Engineer: The target is the phosphocarrier protein HPr from Paenibacillus: MKKQFTIQNPFGLQPSPVRHITHMAKAYPLRVSLEIEGKRYDAKSLVQLLSAEAKFGDIVTVSAEEGAAAAEVVDAIGSLLTKVGPSGPAG

The starting nanobody, numbered sequentially along its chain, is: DVQLQESGGGLVQAGGSLRLSCAASGSLLDMLLVGWWRQAPGKEREFVARIISGENAGLADSVKGRFTISIDSAENTLALQMNRLKPEDTAVYYCFALGDSAYWGQGTQVTVSS

In silico complex, binder last:
């Protein structure tokens, strides 16, 4: 299962959004990955996702291995990527 | 930290209904996601239903049309209404909340007899 999303968080994938994505992916037993600019990152790995240094406007392909919840985990992570989050550290 | 406490599990005959409830110590509407996962003996934990940002509900294909998920904001509880239960729905059901961290409840047993 694969879908593409555009990062809508103006600060990109900084530690807080990355932590949310990893926690979400870990709730599902399926392998889940993000592909950004041709590189693949394990969605369950905080270190890998931070290394991507993804930014506002980047296109991310979210992939999950086949399974009953593959579409659901892809959509859930996509919602985190496209969510306009709360104000920065102040709010 | 958010604490989650499930209730409403039990024994029910196939075709019956059950309503699970999850009380939370923190505001469920402020969570990025709240939901229900389940684990049957010998199987991996699997997704059942969730609500994203208090608004966007999603359910596993195996429970669509039978289960309903909702938040009672006044009581700050997450509910799972389970109708037309099948033996395959037998599992421990866990409440889950995602905020600054991931929080899991201790689980409630649902047993569906044929």

Analyst: Every structure and outcome here is computed, not measured.

Engineer: What does binder Arg50 to Thr do in the first trial?

Analyst: Computed binding goes down sharply. Arg50, in CDR2, lies against the target's Glu72 and forms a salt bridge with it. Threonine is short and uncharged, so losing that pairing probably explains why the variant has no reliable pose.

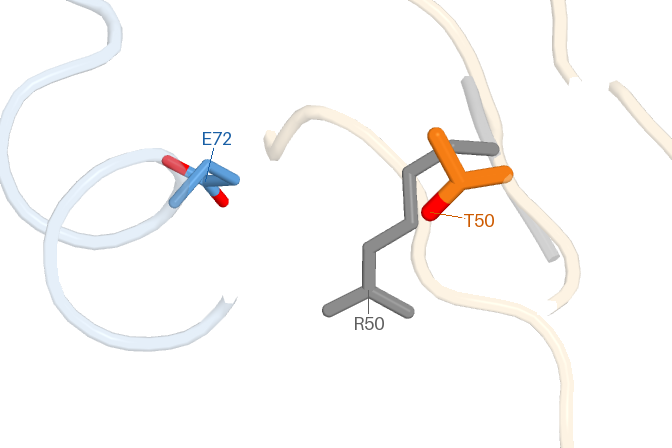
Arg50 to Thr beside target Glu72, with the old side chain gray, the new one orange and target residues blue. Here and below, any dashes link polar atoms that lie close in one sampled model; the discussion ignores those that don't recur across predictions.

Engineer: What about Asp100 to Asn with Ser101 to His?

Analyst: The pair comes out behind the starting design in the prediction. In CDR3, Asp100 only grazes target Arg19 and His20, and Ser101 grazes target His23. The variant cannot be placed confidently. Losing a negative charge near Arg19 may matter, but neither mutation is tested alone.

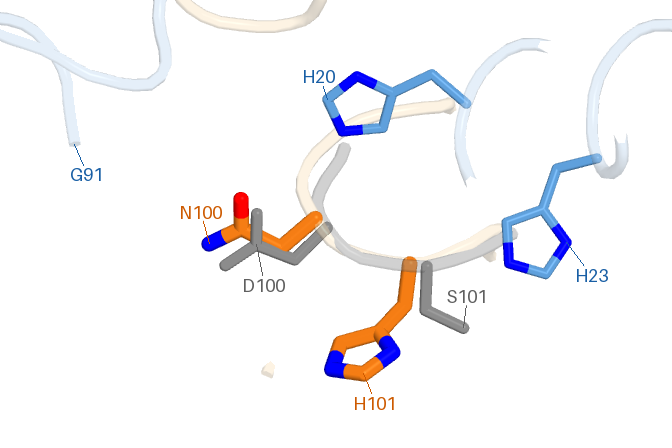
Asp100 to Asn and Ser101 to His, with target His20 and His23.

Engineer: And Leu33 to Ile, in CDR1?

Analyst: It is predicted to improve binding and is kept. Both side chains rest on target Met24. Binder Trp37 and Phe96 now reach that methionine too, and binder Glu55 gains a hydrogen bond to target Ser79, while binder Leu32 leaves target Lys83. Branching closer to the backbone may let neighbouring residues settle around Met24.

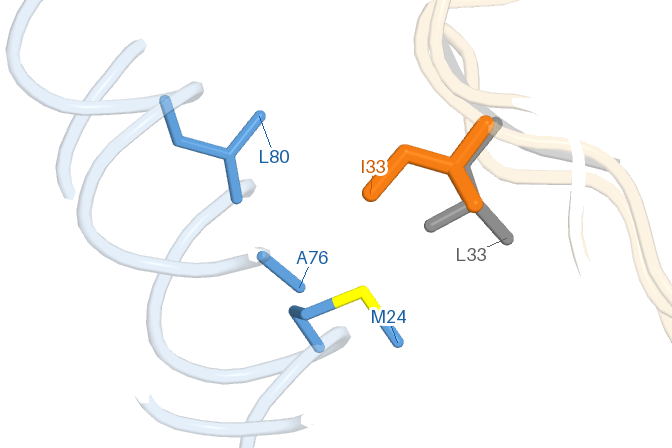
Leu33 to Ile, with target Met24, Ala76 and Leu80.

Engineer: How do Leu32 to Val and Leu98 to Val fare on top of that?

Analyst: Predicted affinity is much higher, making this the best design so far. In CDR1, Val32 keeps target His20 but gives up target Leu80, which binder Ile33 picks up. In CDR3, Val98 retains target His20 and His23. The contacts gained in the previous trial disappear. Shorter side chains may seat the loops better, though the contacts explain neither the size of the gain nor which mutation supplies it.

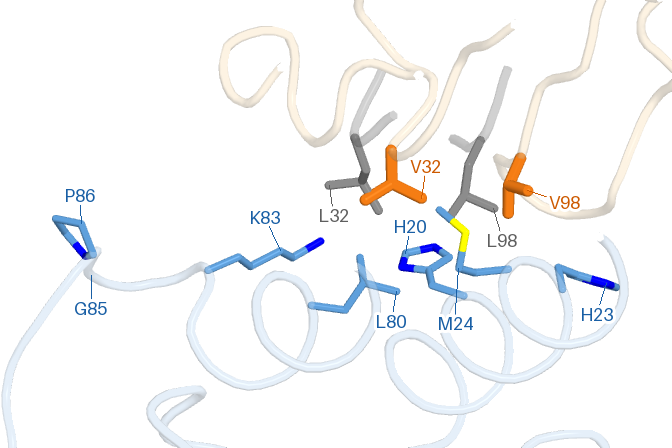
Leu32 to Val and Leu98 to Val, with target His20, His23, Met24 and Leu80.

Engineer: What happens with Gly54 to Leu?

Analyst: Computed binding stays about level. Neither residue at this CDR2 position makes lasting contact with the target, and glycine stays.

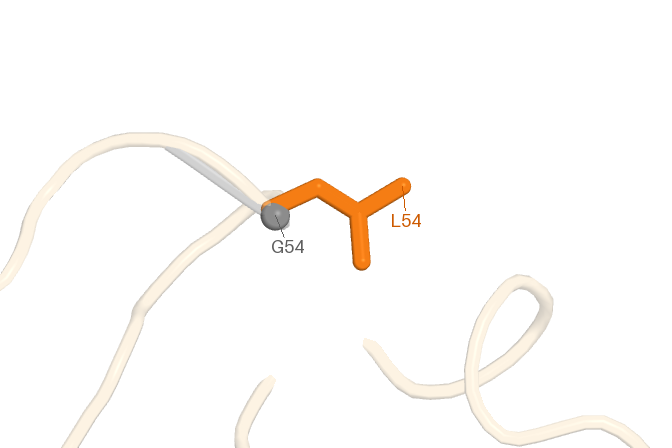
Gly54 to Leu, with no target residue near enough to draw.

Engineer: And Ile52 to Gln, Gly58 to Tyr, Val98 to Ser and Ala102 to Thr?

Analyst: They come out far behind in the prediction, with no dependable pose. Beforehand, Ile52 sits against target Met24 and Ala76, Gly58 skims target Glu72, Val98 meets target His20 and His23, and Ala102 also meets His23. Making three nonpolar contacts polar could be costly, as could tyrosine's bulk.

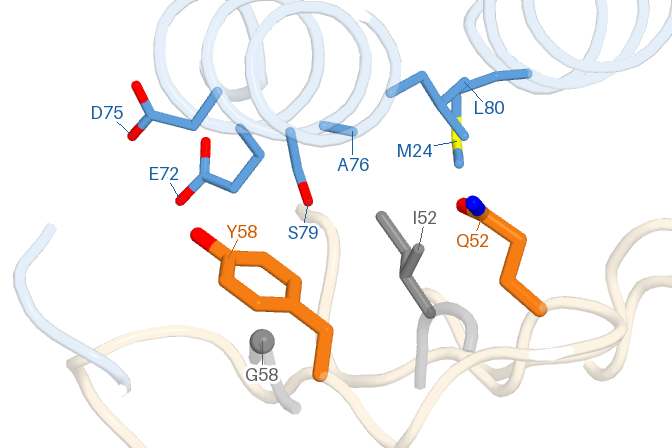
Ile52 to Gln and Gly58 to Tyr, with target Met24, Glu72 and Ala76.

Engineer: What follows from Arg50 to Lys, Ser53 to Asp, Val98 to Leu and Ser101 to Gly?

Analyst: Predicted affinity is far lower, and the pose is uncertain. Lysine keeps the charge but may not reproduce arginine's salt bridge to target Glu72. Leucine restores bulk beside target His20 and His23, although earlier designs accommodate it. The two serines only brush target Lys83 and His23, respectively. No single cause stands isolated.

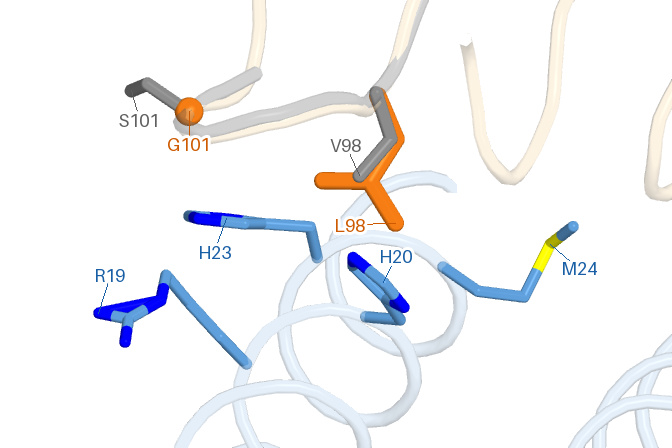
Val98 to Leu and Ser101 to Gly, laid onto the earlier design's pose, with target His20 and His23.

Engineer: How about Ile33 to Phe, Arg50 to Leu, Phe96 to Tyr and Val98 to Phe?

Analyst: This set is predicted to impair binding severely, leaving no trustworthy pose. Leucine cannot form the salt bridge to target Glu72. The other mutations enlarge side chains already in contact: Ile33 with target Met24 and Leu80, Phe96 with target Ala27, and Val98 with target His20 and His23. Crowding may compound the lost charge.

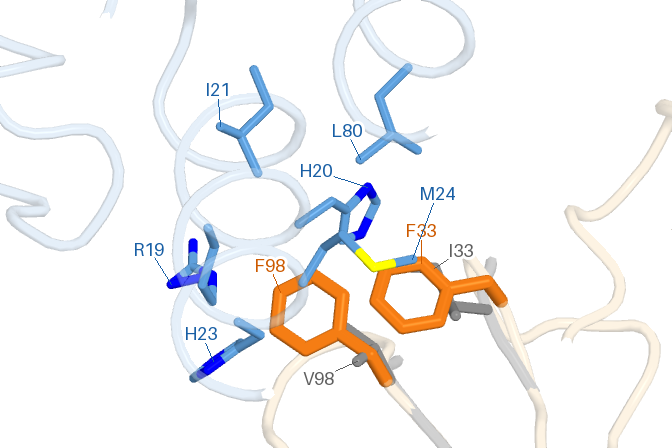
Ile33 to Phe and Val98 to Phe, laid onto the earlier design's pose, with target His20, His23, Met24 and Leu80.

Engineer: And Val32 to His, Arg50 to His, Asn56 to His and Phe96 to Met?

Analyst: Computed binding goes down steeply. The original residues touch target His20, pair with target Glu72, hydrogen-bond to target Ser79 and cover target Ala27, in that order. Their replacements cannot be placed reliably. Histidine is shorter than arginine and mostly neutral, so the salt bridge is one likely casualty.

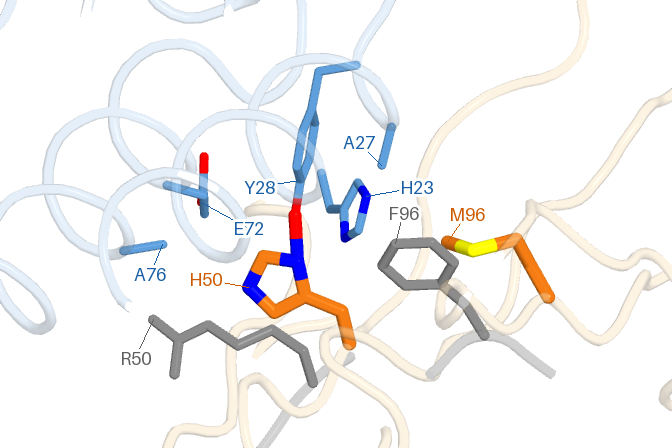
Arg50 to His and Phe96 to Met, with target Ala27, Tyr28 and Glu72.

Engineer: What do Ile52 to Tyr and Asn56 to Glu give?

Analyst: They give much lower predicted affinity and no settled pose. Both lie in CDR2. Tyrosine may be too large for isoleucine's place against target Met24 and Ala76, and glutamate may disrupt asparagine's hydrogen bond to target Ser79. Either could be responsible.

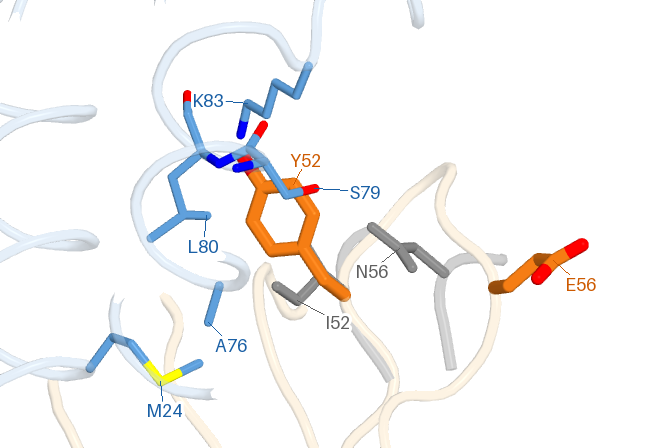
Ile52 to Tyr and Asn56 to Glu, laid onto the earlier design's pose, with target Met24, Ala76 and Ser79.

Engineer: How about Leu28 to Ile, Ile33 to Met, Ala57 to Ile and Ala102 to Ser?

Analyst: Computed binding goes up, and all four carry forward. Ser102 keeps alanine's contact with target His23 and adds a hydrogen bond to it. Met33 stays on target Met24 and leaves target Leu80 to binder Val32, while binder Arg50 adds close contact with target Glu72. Binder positions 28 and 57 have no steady target contact before or after. The new hydroxyl plausibly helps, but its share is unknown.

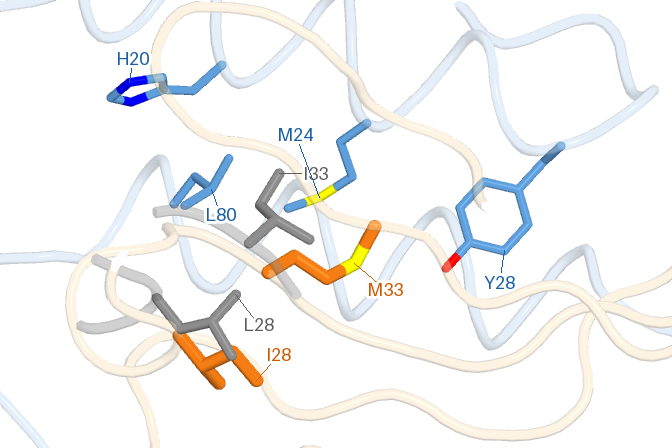
Ile33 to Met and Leu28 to Ile, with target His20, Met24, Tyr28 and Leu80.

Engineer: What does Leu29 to Asn do?

Analyst: Predicted affinity is essentially unchanged. Whether nonpolar or polar, this CDR1 residue has no consistent partner on the target. Leucine remains.

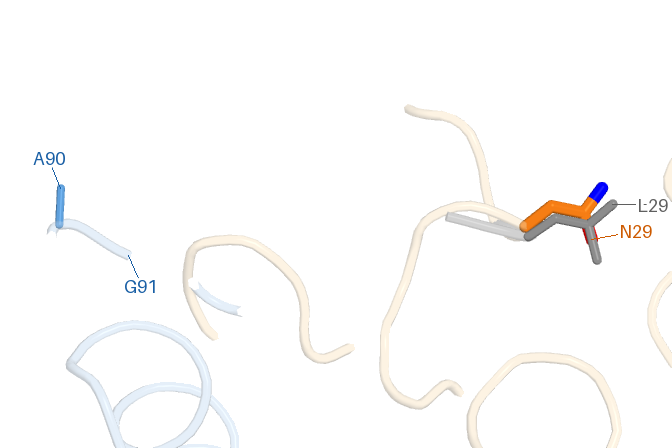
Leu29 to Asn, with target Ala90 and Gly91.

Engineer: And Leu29 to Met, Met33 to Phe, Gly58 to Arg and Asp100 to Ser?

Analyst: In the prediction, they come out behind the best design so far. Phe33 keeps target Met24 and adds target Tyr28. Arg58 forms salt bridges with target Glu72 and Asp75, where glycine hardly reaches Glu72, and binder Asn56 gains a hydrogen bond to target Ser79. Position 29 still lacks steady contact, and position 100 still grazes target Arg19 and His23. However, binder Val32, Arg50 and Ile52 lose their packing against target Leu80, Glu72 and Met24, respectively. Those losses may outweigh the additions.

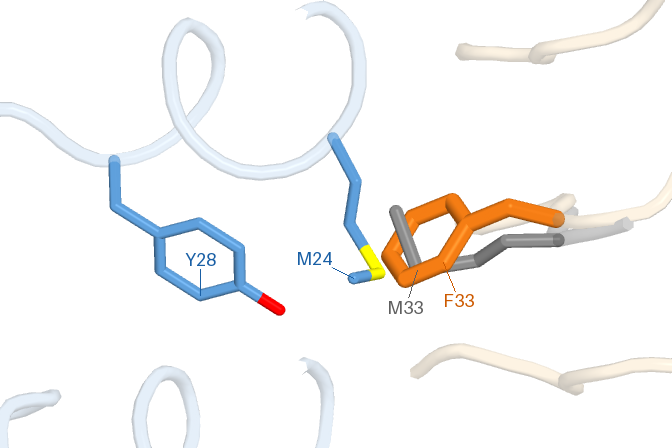
Met33 to Phe, with target Met24 and Tyr28.

Engineer: What happens with Val32 to Ser, Phe96 to Met, Ser101 to Thr and Ser102 to Tyr?

Analyst: They are predicted to impair binding greatly. Ser32 hydrogen-bonds to target His20 but loses valine's contact with target Leu80, and Tyr102 touches target His23 without serine's hydrogen bond. Position 96 still meets target Ala27, and 101 still skims His23. Binder Ile52, Val98 and Asp100 gain contacts with target Ser79, Met24 and His20, respectively. The losses at 32 and 102 are suspects, but the contacts do not explain so large a drop.

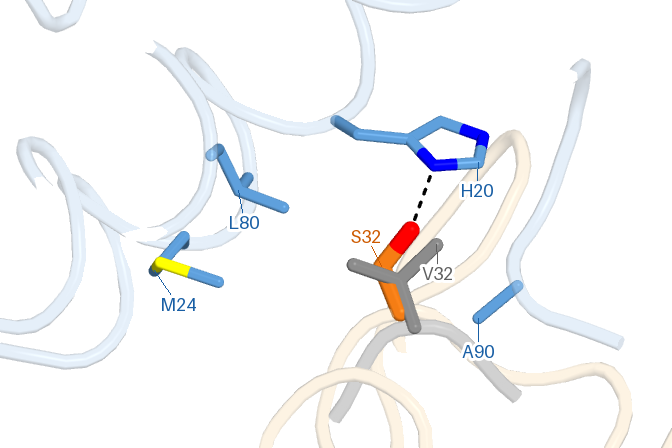
Val32 to Ser, with target His20, Met24 and Leu80.

Engineer: How do Ser53 to Gln, Asn56 to His, Asp100 to Asn and Ser102 to Thr fare?

Analyst: Predicted affinity is lower. The first three positions make only glancing contacts before and after. Where Ser102 rests on target His23 and hydrogen-bonds to it, Thr102 bonds to that residue's backbone and leans on target Ala27. In the binder's framework, Trp37 shifts to target Pro29, losing its hydrogen bond and packing with Ala27, and Phe47 loses target Tyr28. That disturbance may account for the decline.

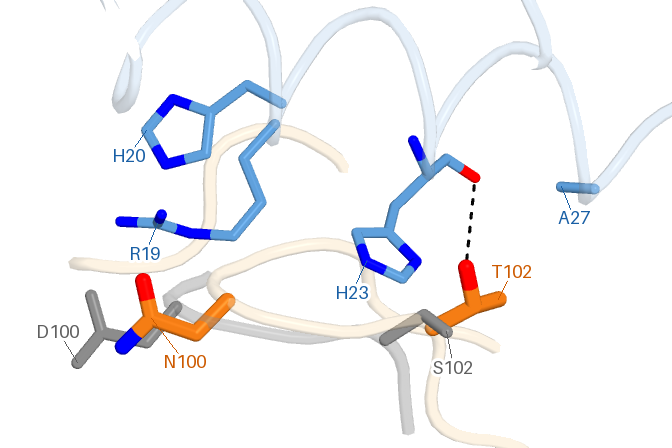
Ser102 to Thr and Asp100 to Asn, with target Arg19, His23 and Ala27.

Engineer: And Gly54 to Leu on the best design so far?

Analyst: The prediction is about even, so glycine stays. As before, neither residue holds a steady contact with the target.

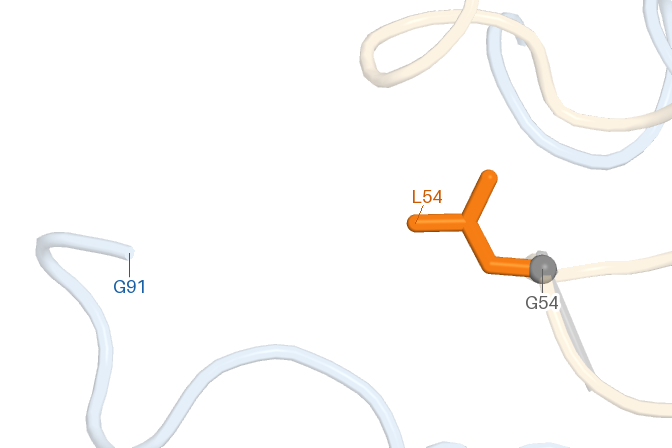
Gly54 to Leu, with target Gly91.

Engineer: Which design is best overall?

Analyst: It is the one combining Leu28 to Ile, Leu32 to Val, Leu33 to Met, Ala57 to Ile, Leu98 to Val and Ala102 to Ser. Its predicted binding is far better than the starting design's, and its interface is modelled with confidence.

Its sequence is: DVQLQESGGGLVQAGGSLRLSCAASGSILDMVMVGWWRQAPGKEREFVARIISGENIGLADSVKGRFTISIDSAENTLALQMNRLKPEDTAVYYCFAVGDSSYWGQGTQVTVSS

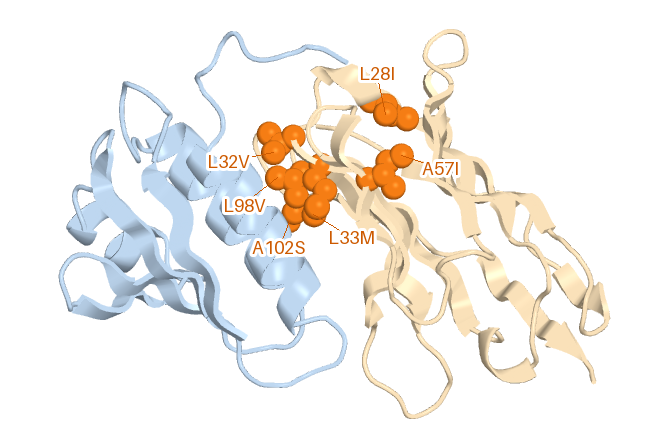
The whole final complex, with the target pale blue, the binder pale orange and side chains that differ from the start as orange spheres.

Engineer: What does this target want from a binder?

Analyst: The predictions favor arginine at binder position 50, paired with target Glu72. Every variant replacing it falls far behind, though only threonine is tested alone.

They also favor moderately sized nonpolar side chains against the target's helices: binder Val32 on target His20 and Leu80, Met33 or Ile33 on target Met24, Ile52 on target Met24 and Ala76, and Val98 on target His23. Small CDR3 residues supply hydrogen bonds, from Ser102 to target His23 and from the Gly99 backbone to target His20. The binder's aromatic Trp37, Phe47, Phe96 and Trp104 cover the patch around target Ala27 and Tyr28, with Trp37 also bonding to Ala27's backbone.

Combinations that put bulky or polar residues at binder positions 32, 33, 52 and 98 fare poorly in the predictions, and extra salt bridges or hydrogen bonds do not guarantee a gain when existing packing is lost. Single mutations at binder positions 29 and 54, which lack steady target contacts, make little predicted difference.